User: What is the target, and where does the binder sit?

Model: It is an ACT domain-containing protein from a Marinimicrobia bacterium, possibly just one domain. The site spans strands, neighboring loops and part of a helix. All structures and binding effects here are computed, not measured.

User: Here are the sequences.

Target: MNRIIITAIGKDRPGLVNKITKIINDNNGSIENSKMIKIDDQFAIIINFTIKGDSGLIEDELKSIEKLSFFCKQTKKSNMLQVHNNSFSIKGADDKGIMDSISNYFKNKSINITQIETYVEQAPTTGSPLFNMIVTFDENEKNFQKIKEDISEICEKMNLNLFESI

Starting minibinder: NKEKEKSRKIVRAFLKKLEEMIKNGEPFDEESFQKLMKELEKKFEGLSEKTKEKLRKRLRSTFDAYYSQYFN

In silico complex, binder last:
């Protein structure tokens, strides 16, 4: 079994996910994980799949999709028996510096960030921008409370509110 | 810095009250926020107007964050 990861980016239009997934499935690929997002007018997706034998036909067909840039790479599966994907939700009026502060904290602790998502919503009463950040990271449950305390202190200094995400 | 510490205490008291309201199923609306602000502003005595304005903004954004987290 070969494990392949692809990424694609380009101007968003209807049917892109179906087109990509259909090419993989019709050529005997088995999709495992995927993340897709639209930011502004751009589509971006990352997908891994497994296949017996060569992935060249899938790669060639994906590269033929107009106005999308593709990149493909062979990967290896993680050997961890249990994955402790813990997450925090951070909300507040001002997002200045929080991405840098959070990423620096995790770097200094040698803790791997597995996902970051940011978006802005309208506050319920005022309609003012309410910044949101969701951070998912790979760390042992025993260390979670210390990390929560450290991140809570960073958020307090930056006038942001920390919540646990489930 | 005494103003910074006083501000921290006010924010922490507000947070504790918000969490209590959610746990007890108390109303979590604009009227509730305004009542809390009225009581908390009594504790703003001695703070500079710049600090008071920052604190009001922080308390508003905190209330909005809790509303979004638990009621949206």
């Amino acid at each position: 079994m070969n494990r392949i990861i692809i990424t694609a980016i380009g101007k968003d239009r209807p049917g892109l996910v179906n087109k990509i997934t259909k090419i993989i499935n019709d050529n005997n690929g088995s999709i495992e994980n995927s993340k897709m997002i639209k930011i502004d007018d751009q589509f971006a997706i990352i997908i891994n799949f497994t296949i017996k034998g060569d992935s060249g036909l899938i790669e060639d067909e994906l590269k033929s999709i107009e106005k999308l840039s593709f990149f493909c790479k062979q990967t290896k599966k993680s050997n961890m028996l249990q994955v402790h994907n813990n997450s925090f939700s951070i909300k507040g009026a001002d997002d200045k510096g929080i991405m840098d502060s959070i990423s620096n904290y995790f770097k200094n602790k040698s803790i791997n960030i597995t996902q970051i998502e940011t978006y802005v919503e309208q506050a319920p009463t005022t309609g003012s921008p309410l910044f949101n950040m969701i951070v998912t990271f790979d760390e042992n449950e025993k260390n979670f409370q210390k990390i929560k305390e450290d991140i809570s202190e960073i958020c307090e200094k930056m006038n942001l509110n920390l919540f646990e995400s489930i | 810095n005494k103003e910074k510490e006083k501000s921290r205490k006010i924010v922490r008291a507000f947070l504790k009250k918000l969490e209590e309201m959610i746990k007890n199923g108390e109303p979590f609306d604009e009227e509730s926020f305004q009542k809390l602000m009225k009581e908390l502003e009594k504790k703003f005595e001695g703070l500079s107007e710049k600090t008071k304005e920052k604190l009001r903004k922080r308390l508003r954004s905190t209330f909005d964050a809790y509303y979004s987290q638990y009621f949206n």

How do they meet?

Model: The binder's third helix lies across target Lys91, Asn161, Phe163 and the loop from Ala123 to Thr126, while its first helix reaches Glu156. Residues numbered up to 72 here are the binder's, and higher ones are the target's. Each variant is compared with the template, the best design so far.

User: What do R58M, S68A and Q69N do?

Model: The variant is predicted to bind worse, and its placement is uncertain. In the template, Arg58 rests against target Asn159, Ser68 hydrogen-bonds to Lys91 and Glu121, and Gln69 lies against Lys91 and Phe163. Alanine lacks serine's hydroxyl, which may contribute.

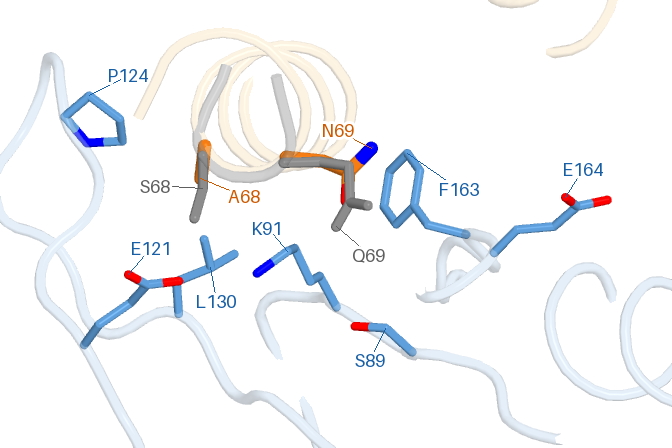
S68A and Q69N near target Lys91, Glu121 and Phe163, with old side chains gray, new ones orange and target residues blue. Dashes in these pictures mark polar contacts in a single prediction; some don't hold up in repeat predictions, and the text doesn't count them.

User: And T62L, S68D and Q69W?

Model: The calculation strongly disfavors them and finds no reliable arrangement. Leucine enlarges the side chain touching target Asn161, tryptophan adds bulk by Phe163, and aspartate may repel Glu121. Any could be responsible.

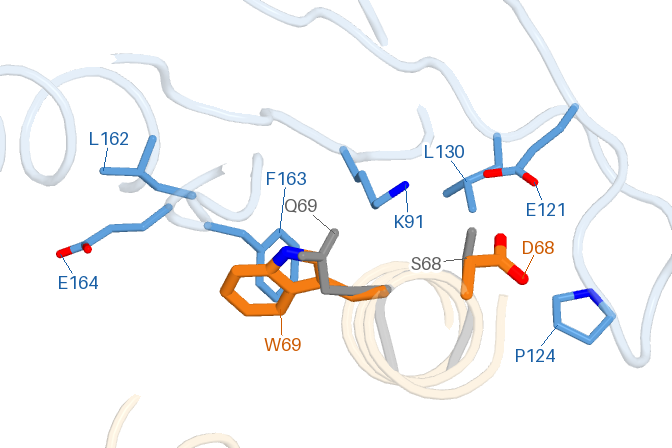
Q69W and S68D overlaid on the template's pose, near target Lys91, Glu121 and Phe163.

User: What about R8A with S68T?

Model: Predicted binding is about the same. Ala8 gives up the salt bridge to target Glu156. Thr68 retains a hydroxyl and the hydrogen bonds to Lys91 and Glu121, and also touches Leu130. The changes may offset, or both may matter little.

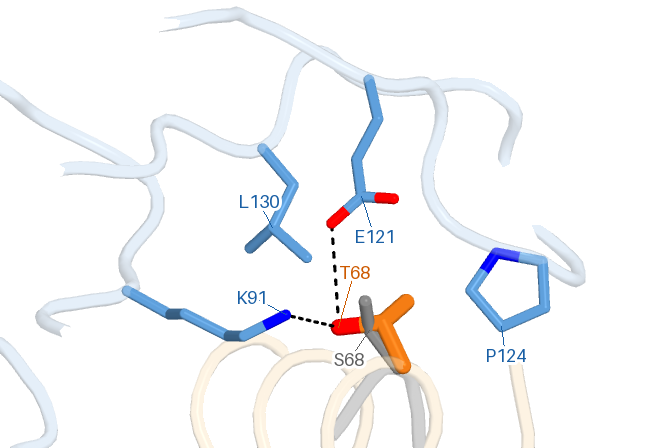
S68T among target Lys91, Glu121 and Leu130.

User: How do T62H, A65Q and Q69R fare?

Model: They are predicted to bind far worse, with no dependable docking. Ala65 nestles against target Lys91, Asn161 and Phe163, where glutamine may not fit. Histidine adds bulk beside Asn161, and arginine brings positive charge toward Lys91.

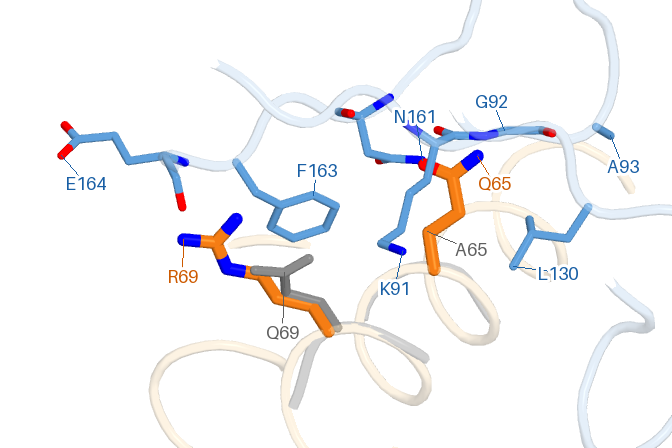
A65Q and Q69R overlaid on the template's pose, near target Lys91, Asn161 and Phe163.

User: T62R and A65I?

Model: This pair is heavily disfavored by the calculation, and its position is unresolved. Both swaps enlarge residues facing target Asn161, so crowding is plausible.

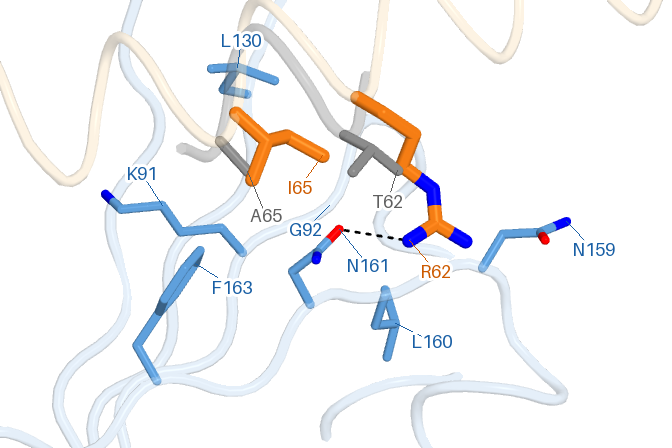
A65I and T62R near target Lys91, Asn161 and Phe163.

User: What happens with R8H, L15M and D64N?

Model: The prediction hardly moves. His8 touches target Glu156 without the salt bridge, and Met15 loses leucine's faint contact with Asn161. Asn64 stays against Ala123 and adds a hydrogen bond to Thr125. The template stays.

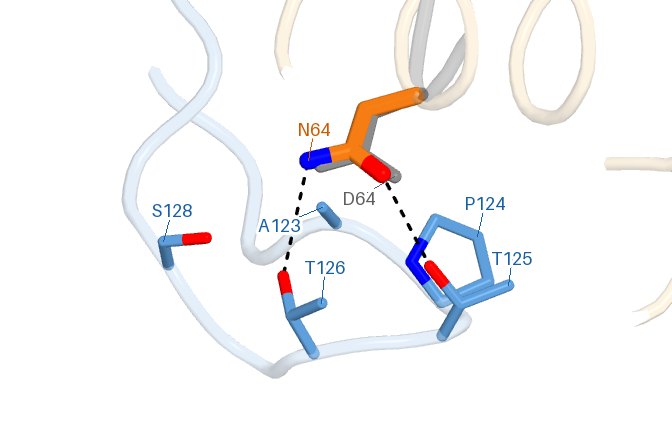
D64N beside target Ala123 and Thr125.

User: And L15D alone?

Model: It is predicted to bind better and becomes the template. Like leucine, Asp15 only grazes target Asn161, so its own contacts do not explain the gain. Elsewhere, Asn72 gains a hydrogen bond to Glu121, while Arg8 touches Glu156 but loses its salt bridge.

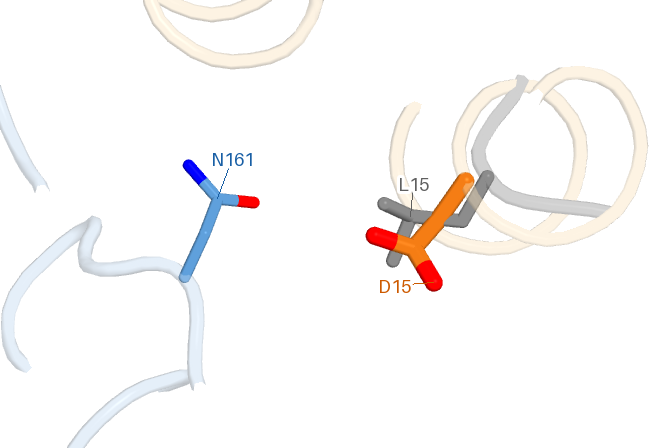
L15D near target Asn161.

User: What about S68N with Y70V?

Model: The calculation disfavors this variant. Asn68 preserves the hydrogen bonds to target Lys91 and Glu121, but Val70 loses tyrosine's contact with Phe163. The missing ring is a plausible cause, though Asn72's bond to Glu121 also disappears.

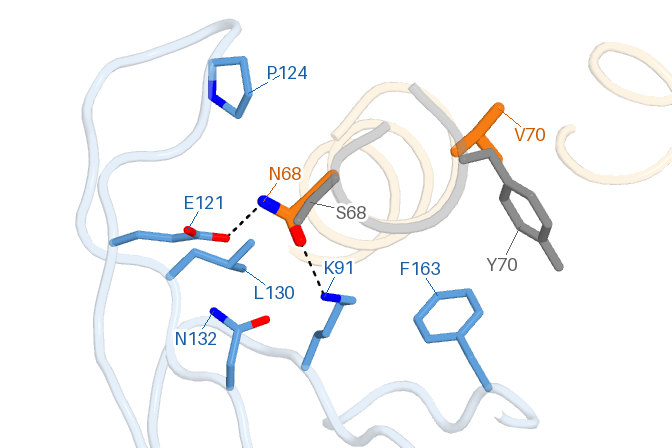
S68N and Y70V near target Lys91, Glu121 and Phe163.

User: What does S61V do?

Model: It is favored by the calculation and carried forward. Ser61 hydrogen-bonds to the backbone of target Ala93, whereas valine fits against Gly92 and Ala93. These small residues seem to suit a compact nonpolar partner. Binder Phe63 and Asp64 also gain contacts with Thr125.

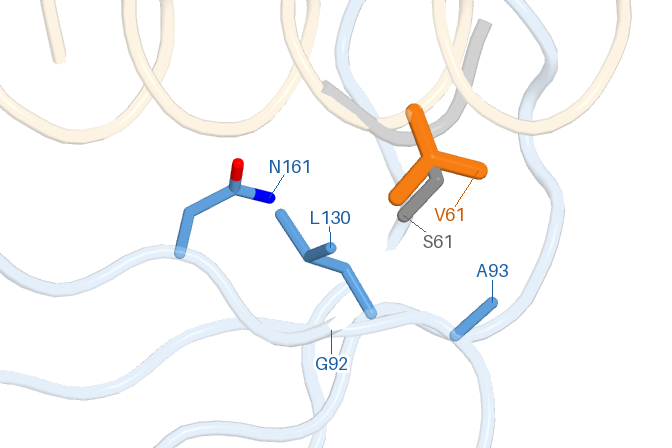
S61V beside target Gly92 and Ala93.

User: R8E, R58Y and N72H?

Model: Together they are predicted to bind much worse. Tyr58 still touches target Asn159 but loses arginine's hydrogen bonds to Asn161 and the Leu160 backbone. Glu8 and His72 lose already faint contacts. Arg12's salt bridge to Glu156 also goes, perhaps disturbed by the new negative charge nearby.

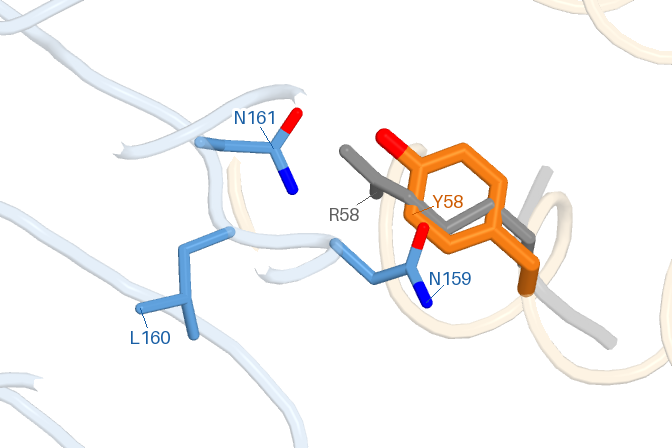
R58Y near target Asn159, Leu160 and Asn161.

User: How about R58I, T62I and Y70W?

Model: Binding is predicted to be worse. Neither isoleucine side chain can hydrogen-bond, so the links from Arg58 and Thr62 to target Asn161 vanish, as does Arg58's to Leu160. Trp70 only brushes Phe163. A new bond from Asp15 to Asn161 apparently cannot compensate.

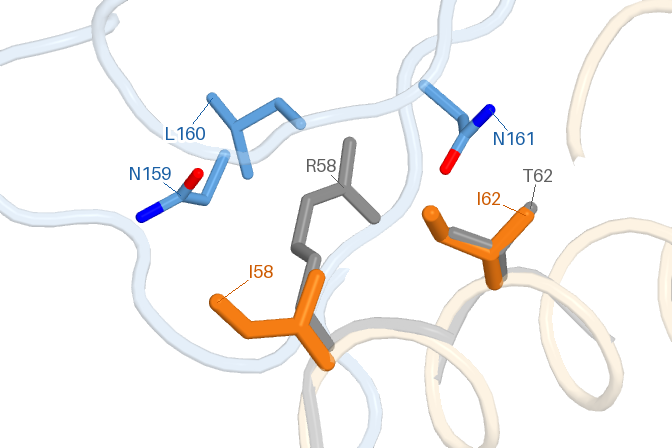
R58I and T62I near target Asn159, Leu160 and Asn161.

User: And R60H with Y66D?

Model: The calculation strongly disfavors the pair and cannot place the binder with confidence. In the template, Arg60 hydrogen-bonds to target Thr125 and touches Thr126, while Tyr66 leans on Phe163. Histidine may be too short, and aspartate is a poor partner for an aromatic ring.

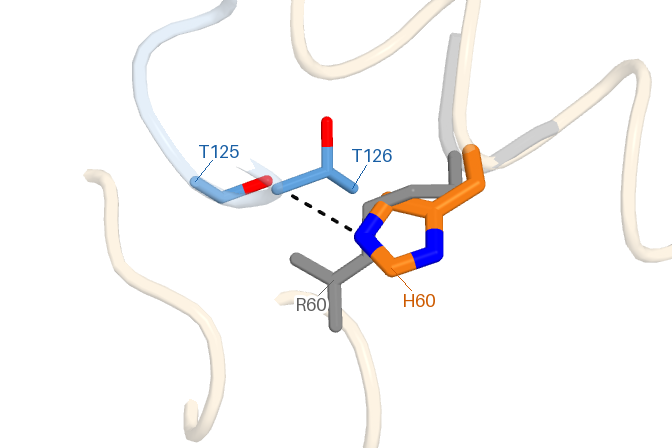
R60H near target Thr125 and Thr126.

User: What comes of D15K, T62V and Q69F?

Model: This variant is predicted to bind better and takes over as template. Phe69 trades glutamine's hydrogen bond to target Ser89 for a ring lying against Ser89, Lys91 and Phe163. Lys15 bonds to Asn161 and the Leu160 backbone, while Arg58 switches to Asn159. Val62 loses threonine's bond to Asn161. Aromatic packing may help, but no swap is isolated.

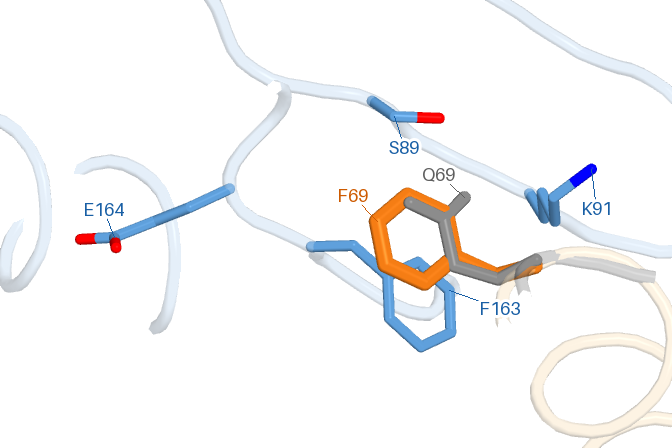
Q69F among target Ser89, Lys91 and Phe163.

User: R12E, D64S and F69I?

Model: Predicted binding is far worse, with no trustworthy pose. Glu12 puts like charge where arginine pairs with target Glu156. Serine may not reproduce Asp64's hydrogen bonds to Thr125 and Thr126, and isoleucine removes the ring beside Phe163.

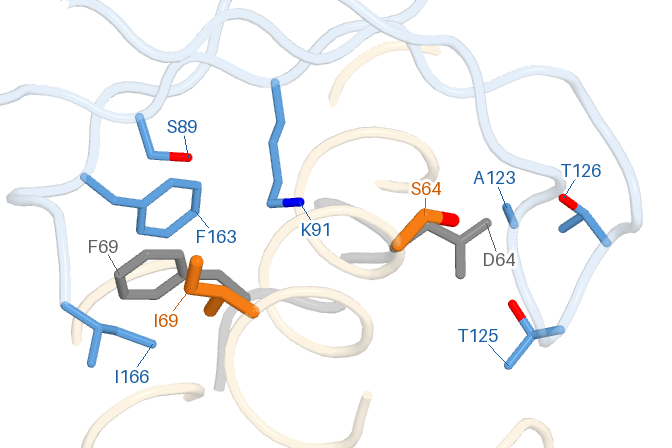
D64S and F69I near target Thr125, Thr126 and Phe163.

User: What about K4L, R8Y and V62S?

Model: The calculation favors them, and all are kept. Tyr8 extends arginine's contact with target Glu156 to Lys157. Ser62 restores a hydrogen bond to Asn161, which valine only skims. Position 4 stays clear of the target, so the other swaps are likelier contributors.

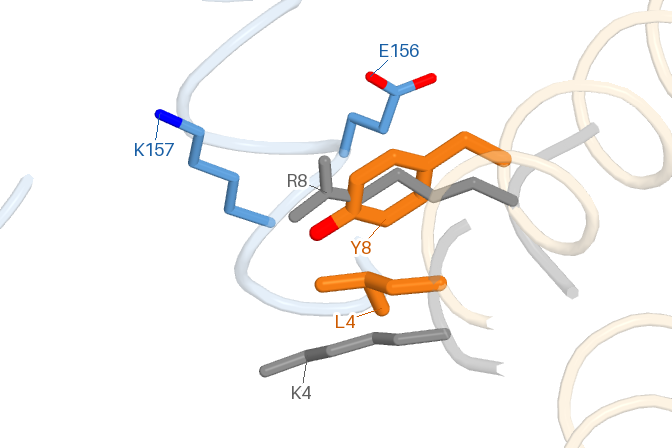
R8Y and K4L, with target Glu156 and Lys157.

User: And A65L by itself?

Model: It is predicted to bind far worse, and the binder's location becomes uncertain. The space among target Lys91, Asn161 and Phe163 probably holds little more than alanine's methyl group, consistent with the variants carrying glutamine or isoleucine here.

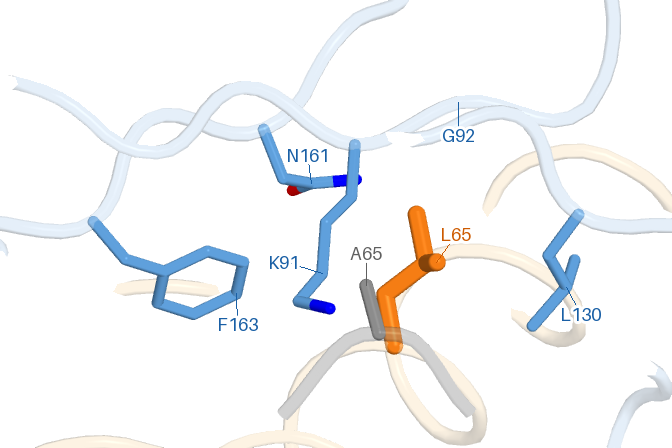
A65L among target Lys91, Asn161 and Phe163.

User: How do K15D and K38A do?

Model: They are favored by the calculation, giving a new template. Asp15 keeps a hydrogen bond to target Asn161 but drops lysine's bond to the Leu160 backbone, and Arg58 resumes bonding to both. Position 38 makes no lasting target contact. Aspartate and lysine each appear in favored variants, so the preference at 15 may depend on the accompanying swaps.

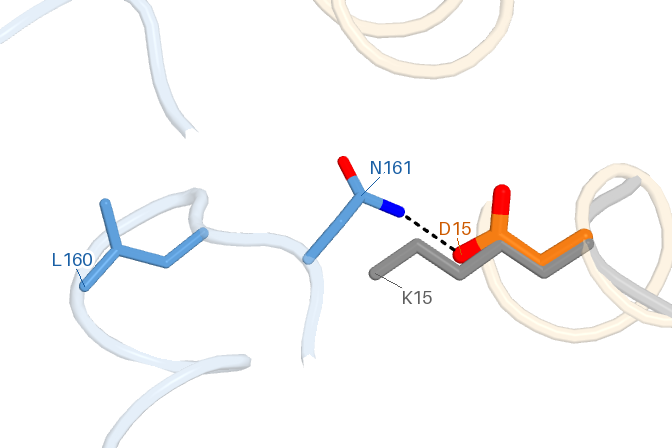
K15D near target Leu160 and Asn161.

User: What does R58T do?

Model: This variant is predicted to bind much worse. Threonine still touches target Asn159, but the hydrogen bonds to Asn161 and the Leu160 backbone are gone. Arginine's reach and hydrogen-bond donors appear important, which fits the methionine, tyrosine and isoleucine variants too.

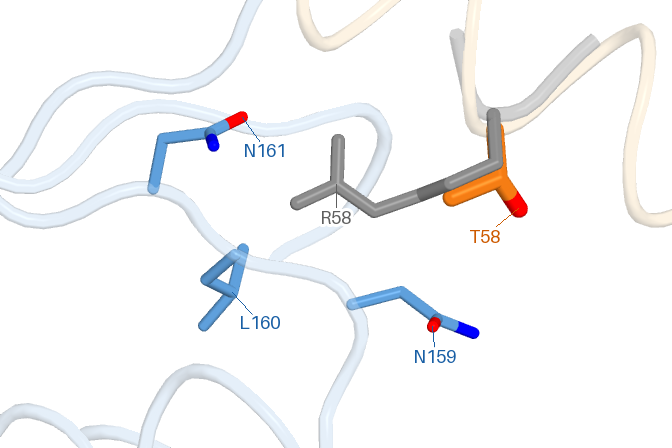
R58T near target Asn159, Leu160 and Asn161.

User: Which design is best overall?

Model: The template carrying K4L, R8Y, L15D, K38A, S61V, T62S and Q69F. It is predicted to bind far better than the start, with a confidently modelled interface.

Its sequence is: NKELEKSYKIVRAFDKKLEEMIKNGEPFDEESFQKLMAELEKKFEGLSEKTKEKLRKRLRVSFDAYYSFYFN

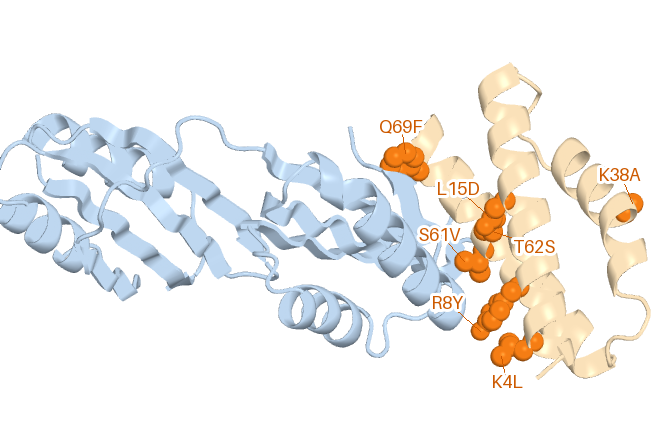
The final complex, with the target pale blue, the binder pale orange and side chains that differ from the start as orange spheres.

User: So what does this target want?

Model: The predictions favor a third helix with arginine at 58 bonding to target Leu160 and Asn161, compact nonpolar valine at 61 against Gly92 and Ala93, and alanine at 65. These have support from single swaps, as does aspartate over leucine at 15.

Evidence from combined swaps is less certain. It favors a small residue such as serine at 62, serine or threonine at 68 between target Lys91 and Glu121, and aromatic rings at 66, 69 and 70 around Phe163. The favored design also keeps Arg60 and Asp64 on the Thr125 loop and Arg12 paired with Glu156, while position 8 seems more tolerant.

The predictions argue against bulk at 62 or 65, replacing Arg58, stripping the rings around target Phe163, and placing acidic side chains against Glu121 or Glu156.